# Nanobody substitutions against an EthD domain-containing protein

The target is an EthD domain-containing protein from Alphaproteobacteria, and its sequence here may be a single domain of that protein: MPITLQVIYPASADASFDYDYYLDSHLPLVQEHWGEMIEGVEVAKGLASGPDVPPAYLVITTITFPDMETLDKAMGEAGGVIVDDVPNFTNVRPQILIGELIHG

The starting binder is a nanobody (VHH) of 122 residues: EVQLVESGGGLVQPGGSLRLSCAASGFDFSLYPMSWVRQAPGKGLEWIGRIGILGSTDYNPSLKSLVTISRDNSKNTLYLQMNSLRAEDTATYYCARVRYYDDDLLGGIDIWGQGTTVTVSS

Backbone model:
Amino acid sequence: MPITLQVIYPASADASFDYDYYLDSHLPLVQEHWGEMIEGVEVAKGLASGPDVPPAYLVITTITFPDMETLDKAMGEAGGVIVDDVPNFTNVRPQILIGELIHG
Amino acid sequence: EVQLVESGGGLVQPGGSLRLSCAASGFDFSLYPMSWVRQAPGKGLEWIGRIGILGSTDYNPSLKSLVTISRDNSKNTLYLQMNSLRAEDTATYYCARVRYYDDDLLGGIDIWGQGTTVTVSS
Repeated sequence: MPITLQVIYPASADASFDYDYYLDSHLPLVQEHWGEMIEGVEVAKGLASGPDVPPAYLVITTITFPDMETLDKAMGEAGGVIVDDVPNFTNVRPQILIGELIHG
Repeated sequence: EVQLVESGGGLVQPGGSLRLSCAASGFDFSLYPMSWVRQAPGKGLEWIGRIGILGSTDYNPSLKSLVTISRDNSKNTLYLQMNSLRAEDTATYYCARVRYYDDDLLGGIDIWGQGTTVTVSS
């Protein structure tokens, strides 16, 4: 049963996000450590939260793992390495949602 | 800025129990595995165990029956429960942040607390 790790970067007046670093350095770091364990990575850049409403979130990344055991292993093996890189592309504290893929 | 501060150490009689706490600050505690390590006087570091971000635990087999590691992410606090303490459990106990799991169980630790001393004496 697939498990999702969603990393959610909220928008705010003072938030900054370096999209080039994220795509060119951070995601390759994730792939380097977790690539053998993950089934996919999807990155969405926020466009809007409604008509004329700025996005509530800058970026939502969804990483799919085959099961909870694999997610736990990934976090133990390199979670800290990946989290330590976050200040290199954003001043936002990410929010985490661990979910079960119930349709898809 | 990043700090781990242990507490709860002290003098305890053989057969007694003790709960150590570790307060974490300066980083997002909920995103890091954590570990307890001890050092008896005149000896090297001995890994006690670790706890993942989802609460899974892995223990030194020689200590597994004596210890329980838990965490409360809402309080940024790591705990070590020790039971049936013996004189050989006299040591300084360290809280540690795990950056990655290593085959050398201590190799992935990047932040250490100052330690709290436990003395088991009759």

The site considered here is largely helical, comprising target residues M68, L71, D72, M75, G76, E77, G80, V81, V83, D84 and V86. The target's loops add A78, N91, V92, R93 and P94, and its strand residues I96 and I98 complete the surface. Numbering is sequential along each chain and does not follow an antibody scheme.

All structures and binding effects described here are computed predictions, and none has been measured in the laboratory. Each variant is made from the running best, initially the starting design, and compared with it. Substitutions are always in the binder.

## CDR3 and its neighbouring loops

Y100→L replaces an aromatic residue in CDR3 with a smaller aliphatic one. The starting design cannot be placed reliably on the target, so Y100 has no assignable partners. The variant scores below the starting design, and its placement is also uncertain. Leucine keeps hydrophobic character while giving up the ring and hydroxyl, but no contact shows which difference matters.

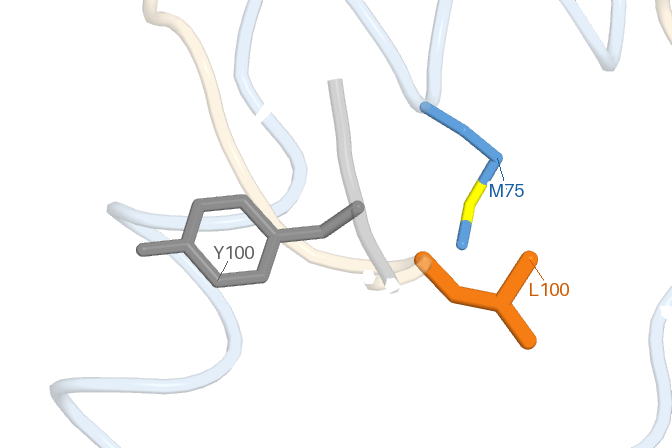
Y100→L near target M75, with the old binder laid onto the new pose and the old side chain in gray, the new one in orange and the target residue in blue. These views use one predicted model apiece and draw its polar contacts as dashes; some don't hold up in repeat predictions, and the text doesn't count them.

Y101→G removes the side chain of the next tyrosine, whose contacts are likewise undefined. The result is a poorer predicted binder than the starting design, still without a dependable pose. Glycine allows more backbone conformations, which may be a cost in a loop that has no settled position on the target.

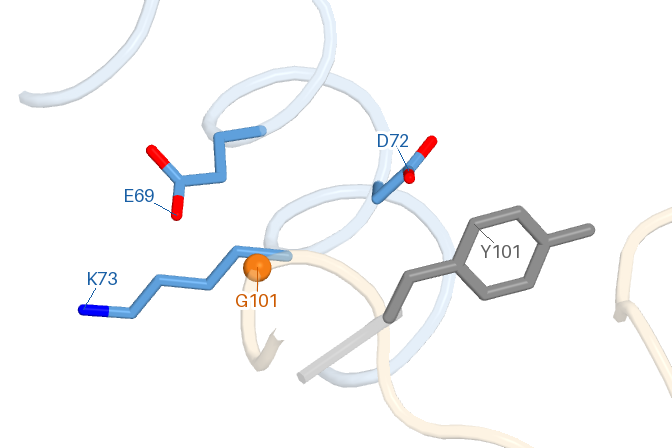
Y101→G beside target E69, D72 and K73, with the old binder superimposed on the new pose.

Y32→T in CDR1 is combined with R99→D and Y100→K in CDR3. None of the original residues has an established partner. This variant scores below the running best and yields no reliable binding mode. It removes two aromatic rings, reverses one charge and adds another, and these effects cannot be separated.

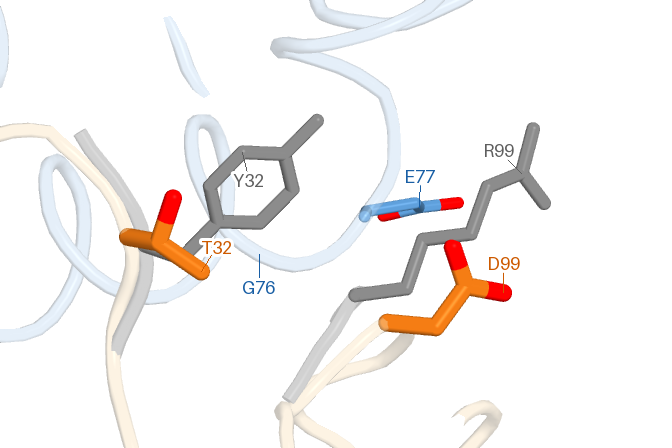
R99→D and Y32→T with target G76 and E77, the old binder being overlaid on the new pose.

S30→E, S56→T and Y100→L alter CDR1, CDR2 and CDR3 respectively, again at positions with unresolved contacts. Together they give a poorer predicted binder, whose orientation remains uncertain. Y100→L is unfavorable alone in this background and may contribute here, but the individual effects of the two serine substitutions are unknown.

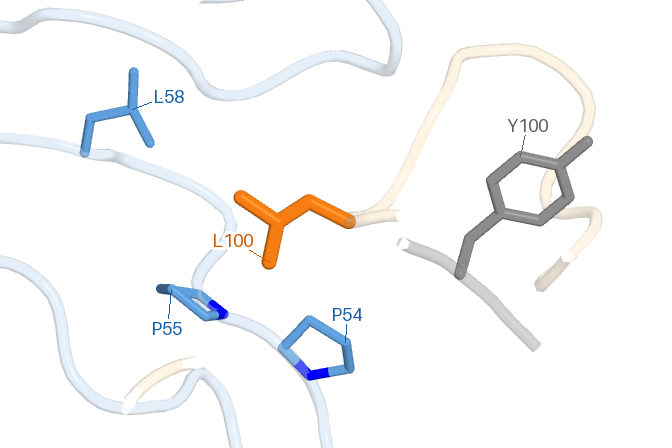
Y100→L near target P54, P55 and L58, with the old binder laid onto the new pose.

R99→L, Y101→G and D102→E remove a positive charge and an aromatic ring from CDR3 and lengthen an acidic side chain. What the original residues touch is unknown. The combination scores below the starting design. With no trustworthy model of this complex either, the loss cannot be traced to a particular interaction.

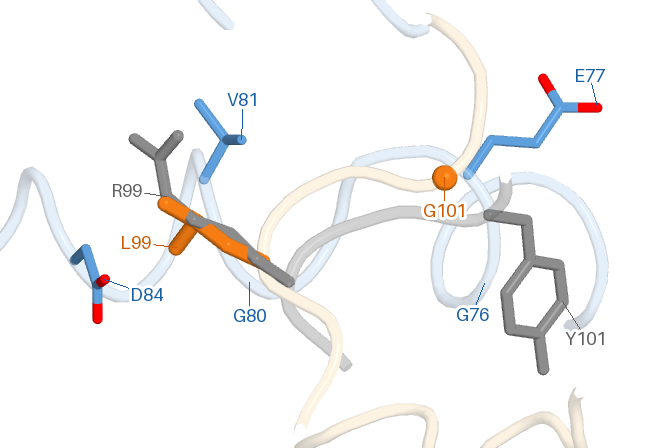
R99→L and Y101→G with target G76, E77, G80, V81 and D84.

D102→E alone keeps the negative charge of an aspartate with no defined partner and extends it by one methylene group. The variant is a poorer predicted binder than the running best. Its pose is unresolved, and contacts offer no explanation for the effect of so conservative a substitution.

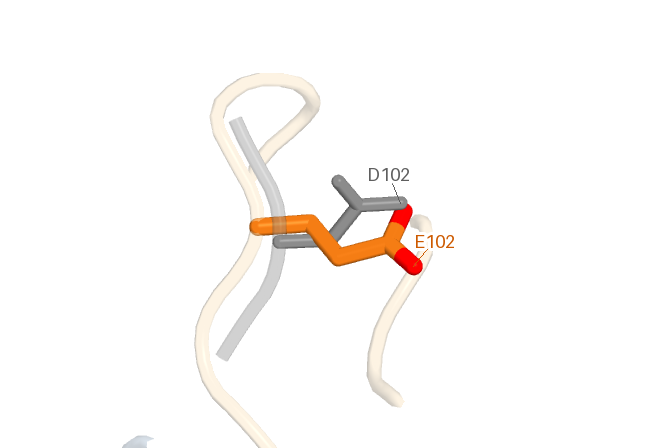
D102→E, with no target residue near enough to be drawn.

## CDR1 and the start of CDR3

L31→I exchanges a CDR1 leucine, whose contacts in the starting design are undetermined, for its isomer. It scores below the starting design, and the binder still lacks a reliable position. Isoleucine has the same size but branches closer to the backbone, so side-chain shape or backbone preference may matter here.

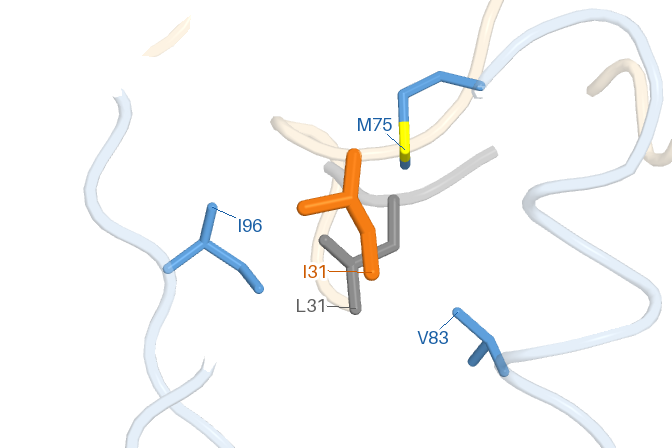
L31→I with target M75, V83 and I96.

Y32→V puts a short, branched side chain in place of the adjacent tyrosine, which also has no assignable contacts at this stage. The result is a poorer predicted binder with an uncertain pose. Both valine here and threonine in the earlier combination lack the ring and reach of tyrosine, which suggests that one of those features is useful.

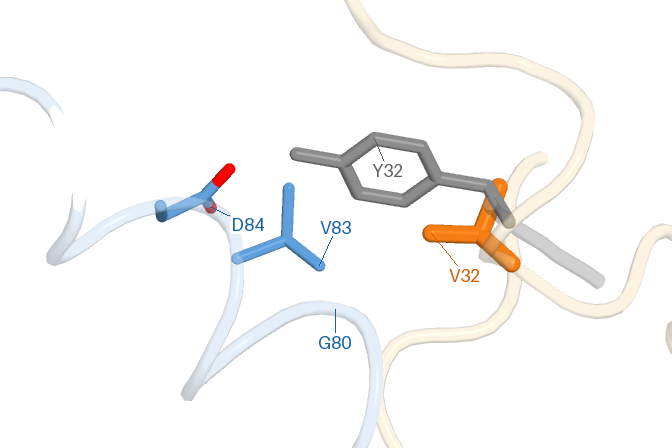
Y32→V with target G80, V83 and D84.

L31→A trims the leucine at position 31, still without known partners, to a methyl group. This variant scores below the running best, and no clear binding mode emerges. Taken with L31→I, it suggests that the position favors both the bulk and the shape of leucine. The starting design remains the running best.

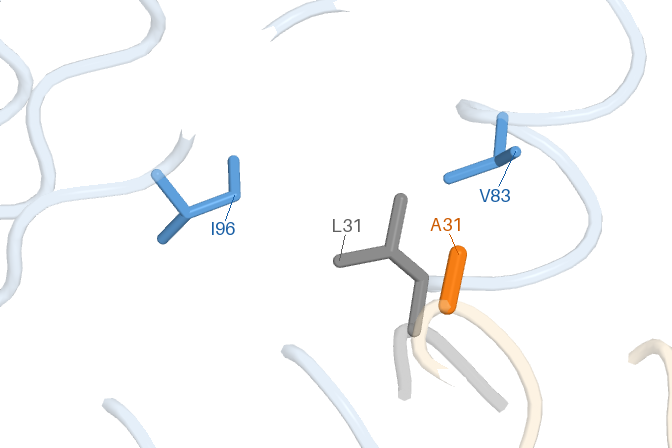
L31→A with target V83 and I96.

D28→Y and S30→E in CDR1 are combined with R99→L in CDR3. None of the three original residues has defined contacts. The variant scores far above the starting design and becomes the running best, so all three substitutions are carried forward.

The binder now has a definable pose. Its Y28 rests against target R93 and P94, and its E30 forms a salt bridge with target R93. Binder L99 lies against target G80 and makes main-chain hydrogen bonds with the backbone of target G80 and V81. An aromatic ring and a carboxylate plausibly complement the arginine and proline of the target loop, while leucine may suit the flat surface that glycine leaves on the helix. No single substitution can take the credit. S30→E and R99→L each appear in an earlier, unfavorable combination, and D28→Y is not tested alone.

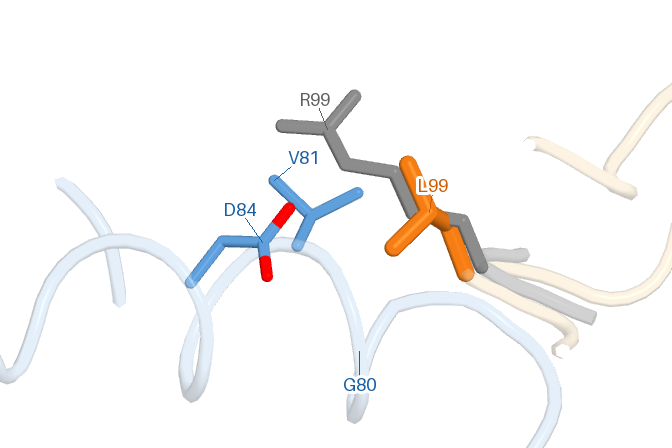
R99→L with target G80, V81 and D84.

## CDR3 along the target helix

Y101→G is now made in the new background, where binder Y101 leans on target G76 and shares a backbone hydrogen bond with it. The variant is a better predicted binder and becomes the running best. Binder G101 makes backbone hydrogen bonds with both G76 and E77 of the target. Elsewhere, binder L99 gains packing against target V81 and D84, and binder Y32 gains a hydrogen bond to the backbone of target D84.

Removing the ring probably lets the CDR3 main chain settle more closely along the helix. The same substitution is unfavorable in the starting design, so the benefit of glycine appears to depend on other residues first holding the loop in place.

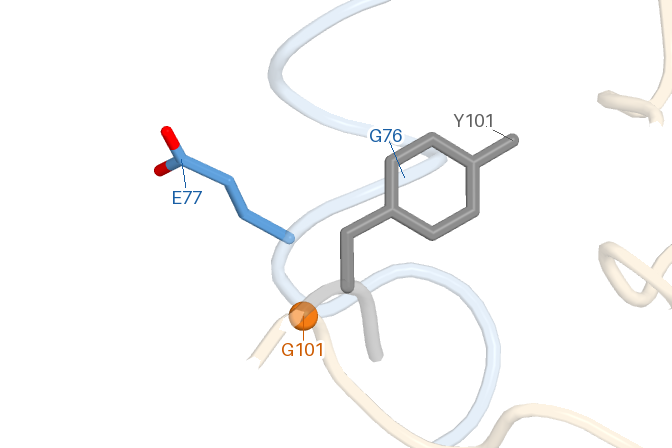
Y101→G with target G76 and E77.

Y100→L is also repeated, with binder Y100 now in contact with target V81. It scores about level with the running best and is not kept. Binder L100 touches target A78 as well as V81, but the backbone hydrogen bond between binder L99 and target G80 disappears. The gain and loss may offset each other. The ring seems dispensable in this pose, although replacing it is unfavorable in the starting design.

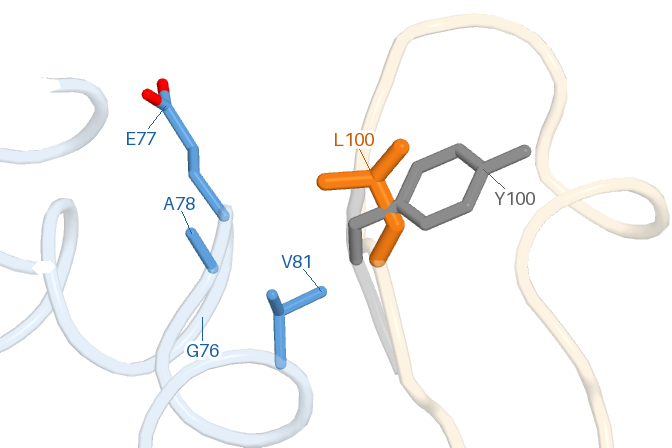
Y100→L with target G76, E77, A78 and V81.

D110→N neutralizes a CDR3 aspartate that lies close to another negative charge, target D84. Predicted binding is essentially unchanged, and the binder retains D110. The asparagine makes only glancing contact with target D84. Any repulsion from the aspartate may be weak, perhaps because solvent screens it, and the amide adds no substantial interaction in its place.

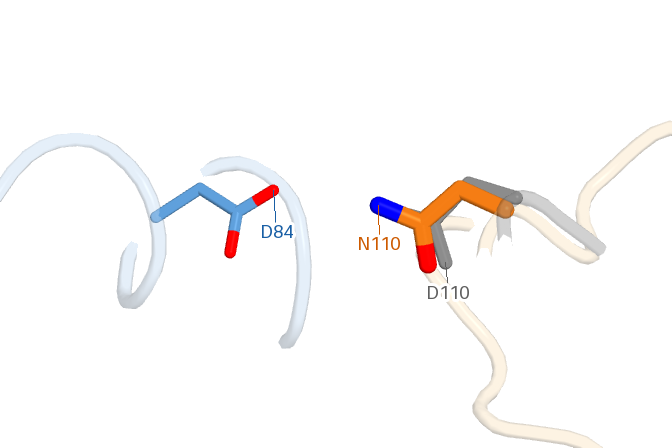
D110→N with target D84.

G107→L adds a hydrophobic side chain at a CDR3 position that has no persistent contact with the target. The variant scores about the same as the running best, which stays as it is. The leucine finds no lasting partner either. Added hydrophobic surface probably offers little unless it can be buried.

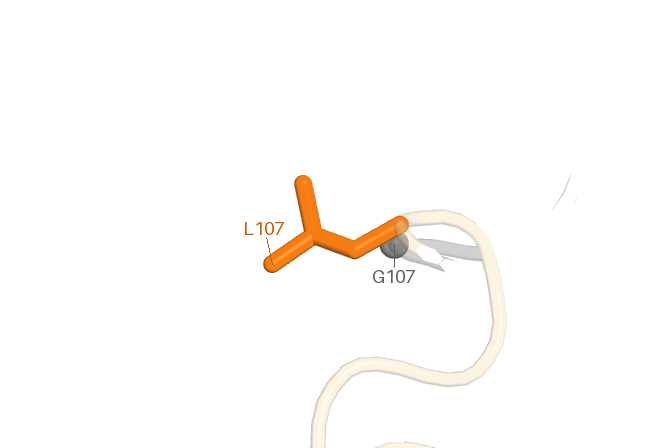
G107→L, with no target residue within drawing distance.

L106→I changes the branching of the preceding residue, which also makes no consistent contact with the target. The variant is neither a better nor a poorer predicted binder and is not carried forward. Binder I106 likewise fails to engage the target, consistent with a position that tolerates a small change in shape.

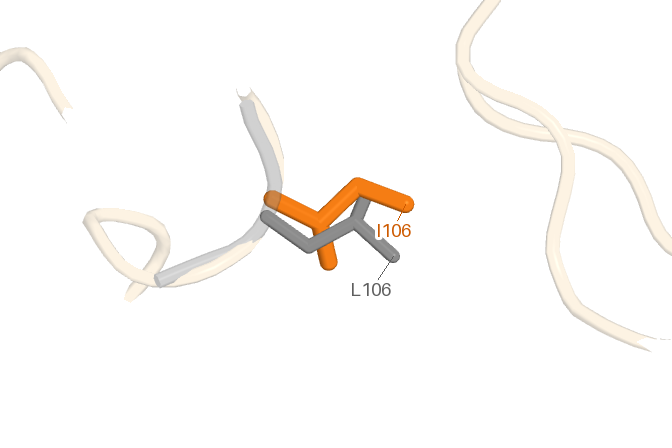
L106→I, with no target residue close enough to show.

I109→L makes the reverse exchange farther along CDR3, at another residue with no stable target contact. This variant scores above the running best and replaces it. Binder L109 does not steadily touch the target either, so the contacts do not explain the gain. An effect on the conformation or internal packing of CDR3 is possible but unconfirmed.

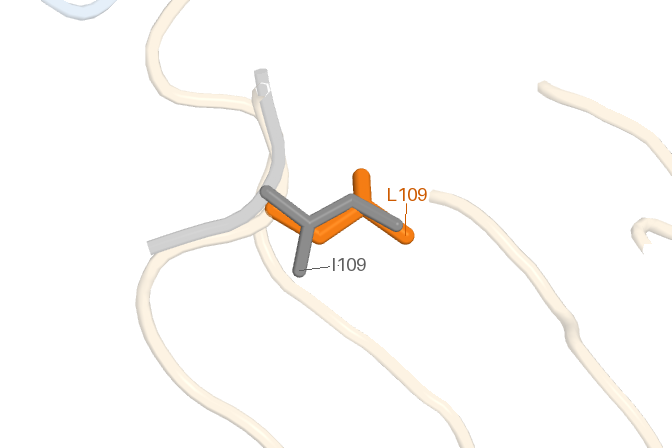
I109→L, with no target residue near enough to appear.

## CDR1 and the middle of CDR3

Y32→M replaces the CDR1 tyrosine that, in the running best, sits against target G80 and V83 and hydrogen bonds to target D84. The variant is a poorer predicted binder, and the tyrosine stays. Binder M32 preserves the packing against target G80 and V83 but loses the hydrogen bond, while binder Y28 picks up contacts with target V83 and V86.

The extra packing apparently does not compensate for losing the rigid ring and its hydroxyl. This reading also fits the valine and threonine variants, whose side chains are much shorter, although their poses are uncertain and threonine is not tested alone.

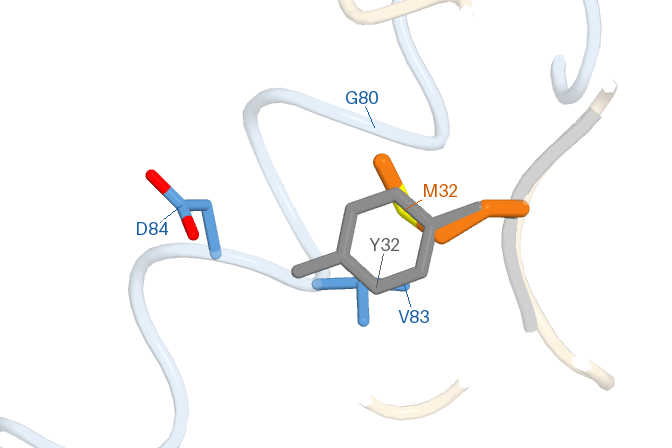
Y32→M with target G80, V83 and D84.

L105→P places a backbone-constraining residue in the middle of CDR3, where the leucine has no regular partner on the target. It scores on a par with the running best and is not adopted. The proline also has no sustained target contact. This part of the loop seems to accommodate the restriction without benefiting from it.

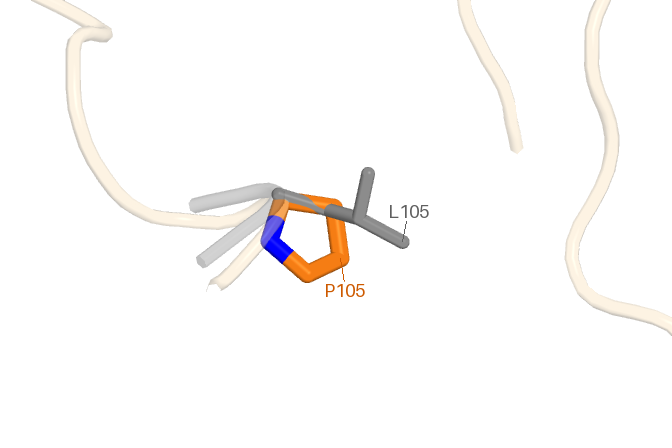
L105→P, with no target residue close enough to be drawn.

## The complete interface

The best design overall carries D28→Y, S30→E, R99→L, Y101→G and I109→L: EVQLVESGGGLVQPGGSLRLSCAASGFYFELYPMSWVRQAPGKGLEWIGRIGILGSTDYNPSLKSLVTISRDNSKNTLYLQMNSLRAEDTATYYCARVLYGDDDLLGGLDIWGQGTTVTVSS

It is a far better predicted binder than the starting design, although its interface is modelled with only moderate confidence.

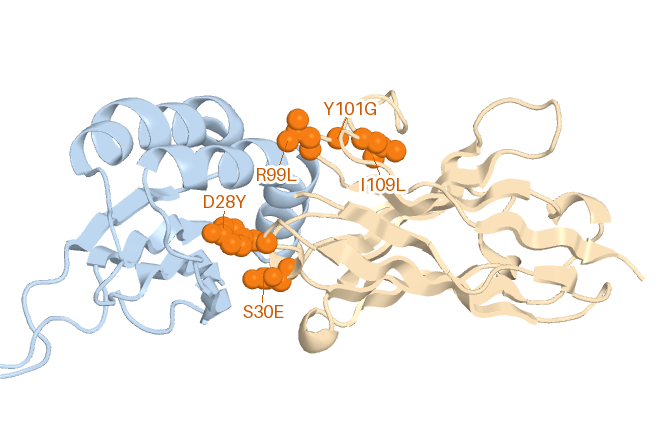
The whole final complex, with the target in pale blue, the binder in pale orange and the side chains that differ from the start as orange spheres.

In CDR1, the predictions favor hydrophobic packing combined with specific polar contacts. An aromatic residue at binder position 28 covers target R93 and P94, and an acidic residue at binder position 30 pairs with that arginine, though both are supported only as a set with R99→L. Binder L31 fits against target V83, P94 and I96, and leucine is preferred to isoleucine or alanine in the starting background. Binder position 32 favors tyrosine, which can both cover target G80 and V83 and hydrogen bond to target D84.

In CDR3, the predictions favor a main chain lying close to the target helix. Binder L99 supplies packing and backbone hydrogen bonds around target G80 and V81, and either tyrosine or leucine at binder position 100 covers target V81. Once this pose is established, glycine is preferred at binder position 101, beside target G76 and E77. Leucine is favored over isoleucine at binder position 109 without any steady target contact.

Several unchanged residues complete the modelled interface. Binder I53 and L54 make hydrophobic contact with target M75 and I98 respectively, binder S56 hydrogen bonds to target D72, and binder R97 forms a salt bridge with target D84. No variant isolates their contributions.

The predictions argue against shortening or rebranching binder L31, replacing binder Y32 with valine or methionine, and keeping a bulky tyrosine at binder position 101 once CDR3 lies along the helix. They show little to gain from the tested substitutions at binder positions 105, 106, 107 and 110. Overall, they favor a binder that hydrogen bonds to the backbone of the target helix near its glycines, covers the adjacent hydrophobic surface, and offers opposite charges to target D84 and R93.